The target is the kinetochore protein Spc24 from Trichoplax, or possibly one domain of it.

Target sequence: MEEKLTQAIESISLSEADSETKVLIDITAQEKQQAENQAENDHFYSKAIENLQKKYQELEQSSRSANLRNDNDATKLNQLIQQKESTSKDRKTVETQVMEKTKCKQFFDLYTNISGIEWNYHCSADQIKGVIMYENDCKPFALNVSENTDFEMTNKLWQLL

Starting binder sequence: SKDEIEELFAAAMEVLDEEMEKEEDENTRRILRLMRLFLSGPAKDYRDFIEAVSRILNPYTEEVVDEFRKFLKSS

The two are predicted to dock like this:
């Protein structure tokens, strides 16, 4: 009977020591698990923040690219406007020159029909040449500049007509 | 009408004067000067020249055109 009681007391005493050790082991295990859970949450939120920051940077870069494209398009538009203005100015200049040449041509055609005189503009400095046009004939003429004043040449042309 | 002929002469003289100022070749300038002098008509009868030019600006019969040619020959 006493031997069994002593064994029971030793058994209880060993069980208490094991129980304190087990409690300390369990507390340490719980603290470790809590630290691991906190680390997972911190990692999750840190990764979520990183992803949001990445998306913000992508949107900011896309906004800058759009602004650069708009600035480039505005520059191209201004260049096209200036080119259009230059072309319009050149066209007005050409239209004016054509109108002046048309009036000159009409005048010289009228002069030829009135006078019947077709002047030779490629003659030498010493002579005034041309062709007098009649109904069914033509007469060349050549007048020496040294022998005639301008008035005398004009009167000679009137006589040939 | 007479006013239209005078306007045509003013325009013709203006064209010849402008072309003479532009022209650098003295031979061509002399021809333009002779063209201008010819529009002034013969020394004797300036009035007949004005009438002849007016007939050319308005379409006339062949008889009037022949009279204009005779006028040009007689002066």
């Amino acid at each position: 009977m006493e031997e069994k009681l002593t064994q029971a007391i030793e058994s209880i005493s060993l069980s208490e020591a094991d129980s304190e050790t087990k409690v300390l082991i369990d507390i340490t295990a719980q603290e470790k698990q809590q630290a691991e859970n906190q680390a997972e949450n911190d990692h999750f939120y840190s990764k979520a923040i990183e992803n949001l920051q990445k998306k913000y940077q992508e949107l900011e870069q896309s906004s800058r690219s759009a602004n650069l494209r708009n600035d480039n398009d505005a520059t191209k538009l201004n260049q096209l406007i200036q080119q259009k203005e230059s072309t319009s100015k050149d066209r007005k200049t050409v239209e004016t020159q054509v109108m002046e040449k048309t009036k000159c041509k009409q005048f010289f055609d009228l002069y030829t029909n009135i006078s019947g005189i077709e002047w030779n503009y490629h003659c030498s400095a010493d002579q005034i040449k041309g062709v007098i046009m009649y109904e069914n004939d033509c007469k060349p003429f050549a007048l020496n500049v040294s022998e005639n004043t301008d008035f005398e040449m004009t009167n000679k042309l009137w006589q040939l007509l | 009408s007479k006013d239209e002929i005078e306007e045509l002469f003013a325009a013709a003289m203006e064209v010849l004067d402008e072309e003479m100022e532009k022209e650098e070749d003295e031979n061509t300038r002399r021809i333009l000067r002779l063209m201008r002098l010819f529009l002034s008509g013969p020394a004797k009868d300036y009035r007949d020249f004005i009438e002849a030019v007016s007939r050319i600006l308005n379409p006339y019969t062949e008889e009037v055109v022949d009279e204009f040619r005779k006028f040009l020959k007689s002066s």

The starting design is a helical minibinder of 75 residues that finds no dependable position on the target. All structures here, and every gain, loss or neutral effect, come from computation rather than measurement. Each mutant is built from and compared with the best design so far, called the reference. Mutations always refer to binder residues.

The first mutant combines L32F and F38K in helix 2 with V53R in helix 3, and appears detrimental to predicted binding. Two hydrophobic side chains become charged, but neither design has a reliable pose, so contacts cannot explain the difference.

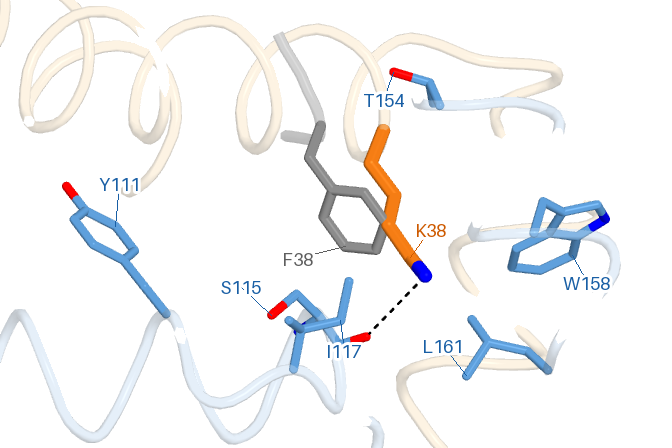
F38K is shown near target Y111, S115, I117 and W158, with the old side chain gray, the new one orange and target residues blue. In every panel, a dashed line is a polar contact in that particular model; the text follows the consensus of the predictions, so the two can differ.

The sequence containing Y46P, in helix 3, is predicted to bind more tightly and becomes the reference. The binder now has a defined pose, although P46 makes no lasting contact with the target. Proline restricts the backbone, so the benefit may come indirectly through the binder's shape.

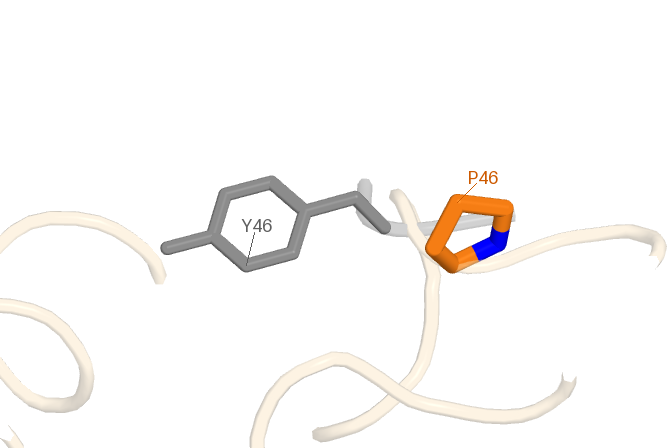
Y46P is shown with no target residue near enough to draw.

With E67R and F68L in helix 4, the modelled interaction suffers. In the reference, E67 only grazes target L110, while F68 rests against target F107, L110 and I114. The mutant has no reliable pose. Removing an aromatic ring from this hydrophobic patch is a plausible cause.

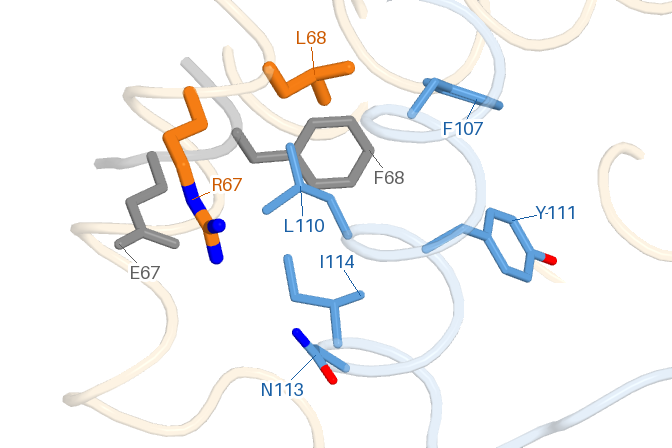
F68L and E67R are shown near target F107, L110 and I114, with the mutant laid onto the reference pose.

Together, E19M, L32F and V64L improve predicted affinity, and all are carried forward. In helix 1, E19 scarcely reaches target C104, whereas M19 lies against target F107 and F108, nonpolar neighbors better suited to methionine. F32 keeps the leucine's contact with target F108 and adds Y121. In helix 4, L64 settles against target N113, which valine only brushed. Elsewhere, binder F9 and L57 gain target I114, and binder F38 gains target L157. No one mutation can take the credit.

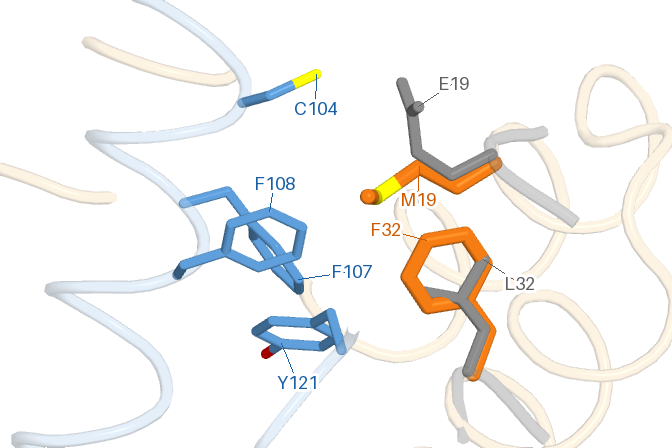
E19M and L32F are shown with target C104, F107, F108 and Y121.

The combination of L16I, L34F and E67N appears detrimental in the model. In helix 1, I16 keeps target F107 and adds Y111. In helix 2, F34 meets the same target residues as leucine: W119, I128, D150 and M153. N67 largely loses the glutamate's contact with target L110, and binder A12 leaves target F107. With gains and losses mixed, the contacts give no clear cause.

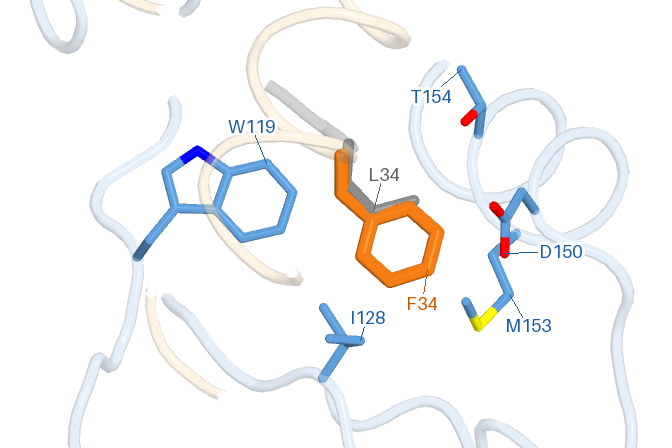
L34F is shown with target W119, I128, D150, M153 and T154.

The sequence containing F9H and F71E, in helices 1 and 4, is predicted to bind far more loosely. H9 gives up the phenylalanine's contact with target I114. F71 lies along target K103, Q106 and F107, but E71 only skims T102 and Q106. Both mutations replace nonpolar packing surface with polar groups, which probably explains the loss. Binder M35 also loses its backbone hydrogen bond to target Y111.

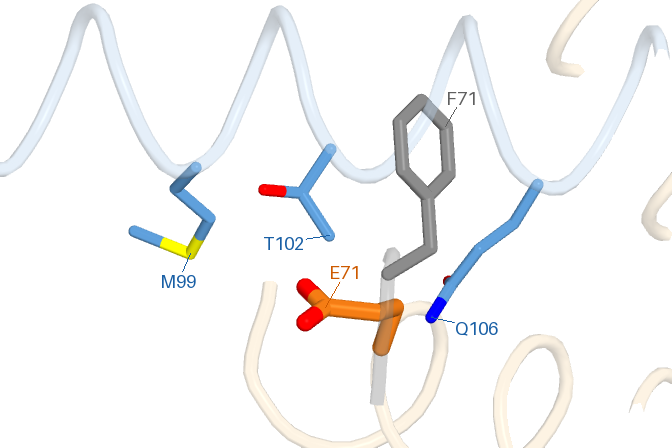
F71E is shown near target M99, T102 and Q106, with the reference binder laid onto the mutant's pose.

With L39A alone, in helix 2, the computed interaction suffers. Leucine presses against the ring of target Y111, which alanine can hardly reach. Contacts shift elsewhere too: binder F9 leaves target I114, while binder K22 gains a salt bridge to target E100. Because this mutation is isolated, it is good evidence that the bulk of L39 matters.

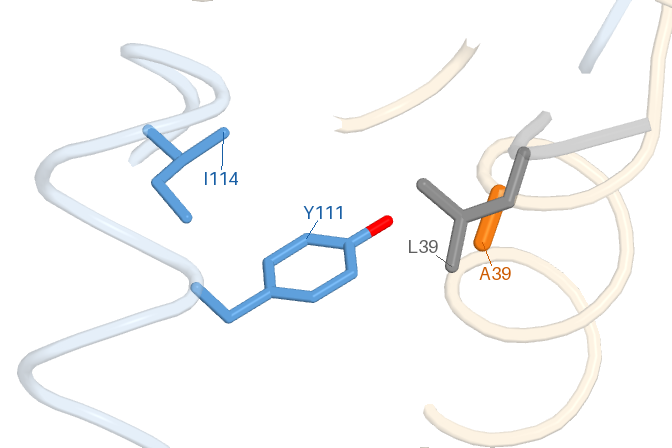
L39A is shown with target Y111 and I114.

R30F, I31H and F71V together greatly weaken predicted affinity, and no reliable pose remains. In helix 2, the mutations remove the salt bridge from R30 to target D150 and put a polar ring where I31 meets target W119 and Y121. Valine also shortens the side chain facing target K103, Q106 and F107. Any of these could contribute.

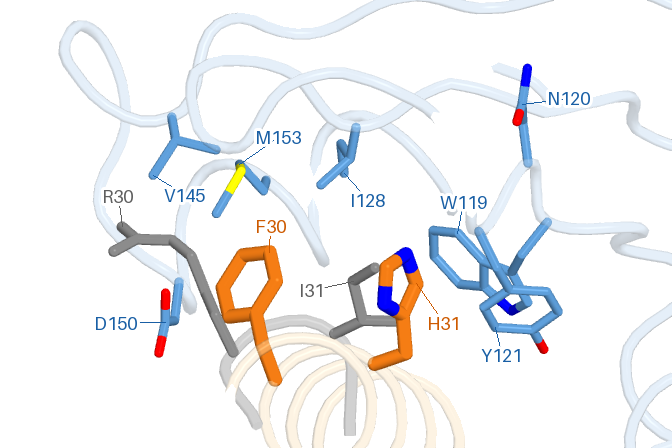
I31H and R30F are shown near target W119, Y121, I128 and D150.

The set L16F, F32S and F68Y appears strongly detrimental to predicted binding. F16 moves from target F107 to F108, Y111 and T112, and Y68 adds target Y111 to F107 and L110. The small, polar S32 loses target Y121 and barely reaches F108. That lost aromatic packing is a likely cost, although the two enlarged side chains may also disturb the fit.

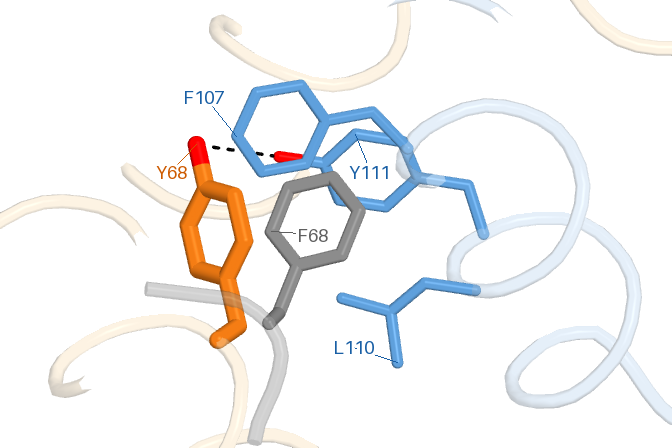
F68Y is shown near target F107, L110 and Y111, with the reference binder laid onto the mutant's pose.

The sequence containing A12M and N27Q is expected to bind more tightly and becomes the reference. In helix 1, alanine touches only target F107, while methionine extends across F107, L110, Y111 and I114. In helix 2, N27 rests on target A125. Q27, one methylene longer, also reaches target C123 and hydrogen bonds to the backbone of S124 and Q127. Extra reach plausibly helps at both sites. Nearby, binder K22 pairs with target E100, while binder F71 leaves target F107.

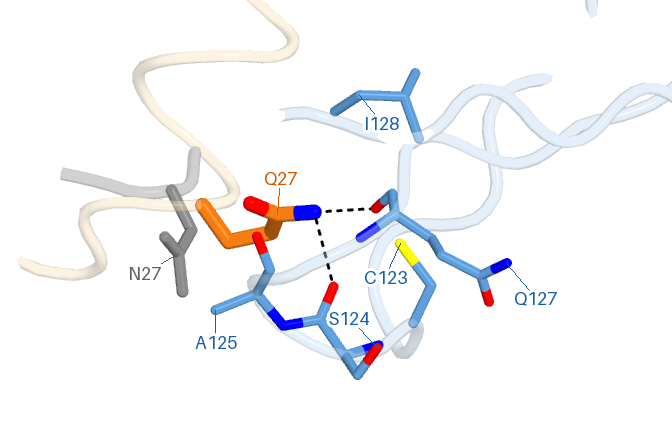
N27Q is shown with target C123, S124, A125, Q127 and I128.

With L34M, F38Y and F49L, the modelled interaction suffers greatly. M34 retains the leucine's partners. Y38 stays among target S115, I117, L157, W158 and L161 and adds T154, but loses the backbone hydrogen bond to W158. In helix 3, L49 leaves target W158 and only brushes I114. Binder M12 also loses target F107 and L110. A weaker hold around the tryptophan may be part of the cost.

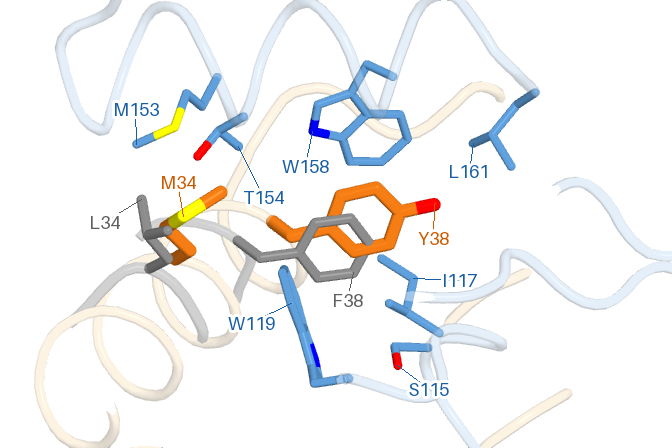
F38Y and L34M are shown with target S115, I117, W119, M153 and W158.

E67R with F71I improves predicted affinity, and this mutant becomes the reference. R67 lies against target Q106, which glutamate only grazed. F71 by now rests only on target K103, whereas I71 meets M99, T102, K103 and Q106. Isoleucine seems to fit the nonpolar portions of these side chains. E67R also appeared in an unfavorable mutant with F68L, which shows how little a combined result says about one member.

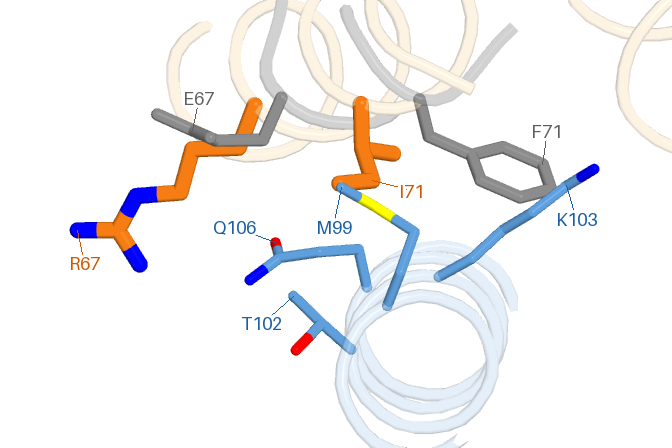
F71I and E67R are shown with target M99, T102, K103 and Q106.

The pair V15I and L37N appears detrimental to computed binding. In helix 1, I15 keeps the valine's contacts with target K103 and F107. In helix 2, leucine lies against target D150 and T154, while asparagine retains only T154. Binder A43 also loses its backbone hydrogen bond to target N155, and binder I71 leaves target M99.

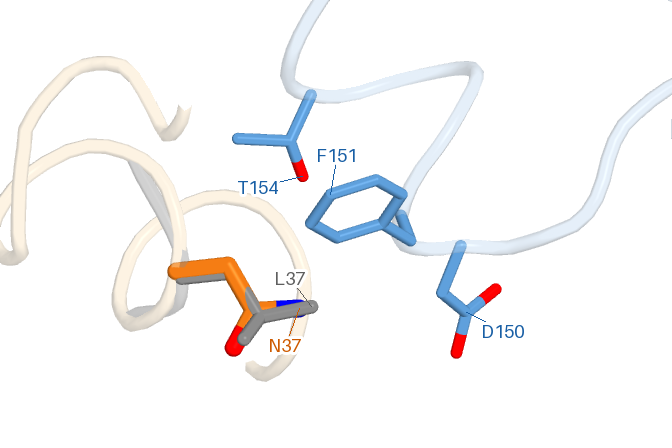
L37N is shown with target D150, F151 and T154.

The sequence containing T28I, L37N and A43P is predicted to bind about as tightly as the reference, which is retained. In helix 2, I28 loosens the threonine's contact with target Y121, and N37 only skims target D150 and T154. In the following loop, P43 keeps target F151 but loses the backbone hydrogen bond to N155. Binder G41 takes over from F38 in hydrogen bonding to target W158. The contacts do not explain the neutral result, but L37N is evidently tolerable in some combinations.

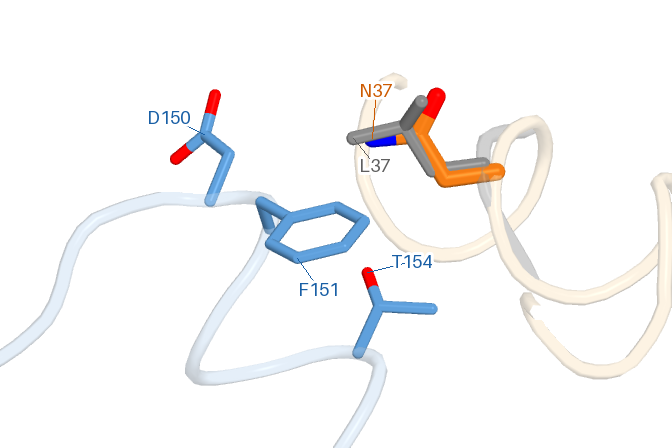
L37N is shown in this mutant beside target D150, F151 and T154.

With F9I, L16F and T28D, the predicted interaction suffers greatly. I9 loses target I114, and D28 scarcely touches target Y121. F16 keeps target F107 and adds Y111, but the salt bridges from binder E18 and K22 to target K103 and E100 disappear. Helix 1 may be seated differently, though the responsible mutation is unclear.

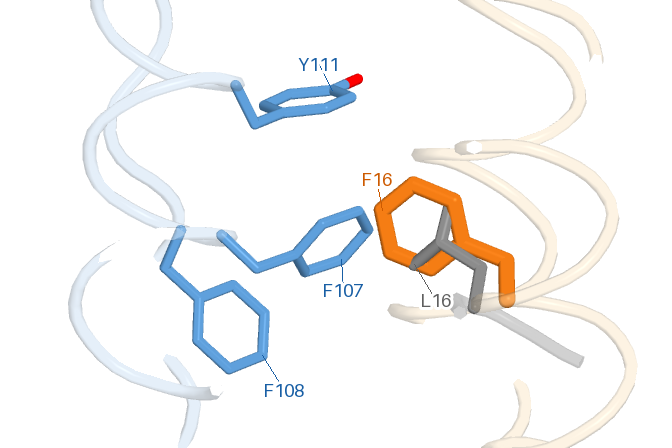
L16F is shown with target F107, F108 and Y111.

D45T with F68L sharply weakens predicted affinity. Position 45, in a loop, makes no lasting target contact in either form. L68 keeps target L110 but loses F107, and the salt bridges from binder E18 and K22 again vanish. Both mutants containing F68L fare poorly, suggesting that the ring matters, although an indirect effect of D45T remains possible.

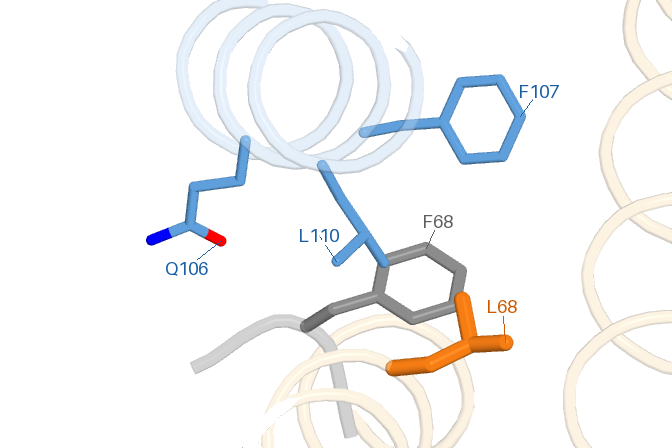
F68L is shown with target Q106, F107 and L110.

The combination of L37N, F49V and S54A appears detrimental to modelled binding. N37 again keeps target T154 and loses D150. Position 54, in helix 3, stays off the interface. V49 no longer reaches target W158, echoing L49 and suggesting that this contact needs a large side chain.

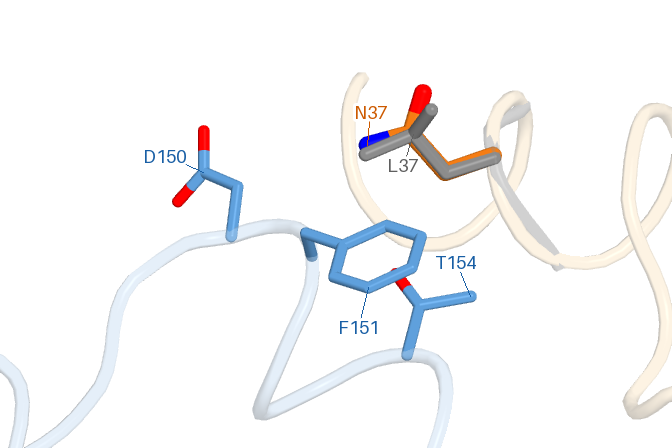
L37N is shown among target D150, F151 and T154.

The best design overall is therefore the reference established by E67R and F71I. It carries A12M, E19M, N27Q, L32F, Y46P, V64L, E67R and F71I, has a confidently modelled interface, and is predicted to bind far better than the start.

Final binder sequence: SKDEIEELFAAMMEVLDEMMEKEEDEQTRRIFRLMRLFLSGPAKDPRDFIEAVSRILNPYTEELVDRFRKILKSS

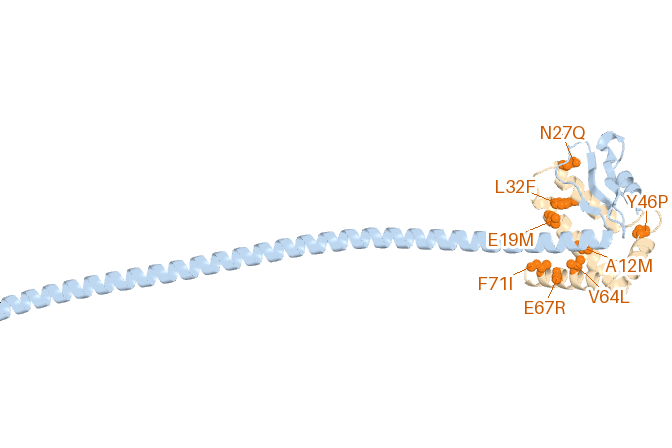
The final complex is shown with the target pale blue, the binder pale orange and side chains that differ from the start as orange spheres.

The predictions favor broad hydrophobic coverage of the target helix bearing F107, F108, L110, Y111 and I114. The binder supplies methionines at 12, 19 and 35, phenylalanines at 9, 32 and 68, and leucines at 16 and 39. Binder I71 extends this coverage toward target M99. On the adjoining surface, aliphatic binder I31 and L34 meet target W119, while the rings of binder F38 and F49 meet target W158.

Around this core, the favored design uses polar side chains with matching partners. Binder E18 and K22 pair with target K103 and E100, binder R30 and R33 pair with target D150, and binder Q27 reaches the target backbone at S124 and Q127. Proline at binder position 46 is favored despite having no steady contact.

The predictions argue against shrinking binder L39 and, less directly because those mutations come in groups, against shrinking F49 or F68 or placing polar residues at 9, 31, 32, 38 or 71. Added bulk is no general remedy, since every mutant with phenylalanine at 16 or 34, or tyrosine at 38 or 68, is predicted to bind more weakly.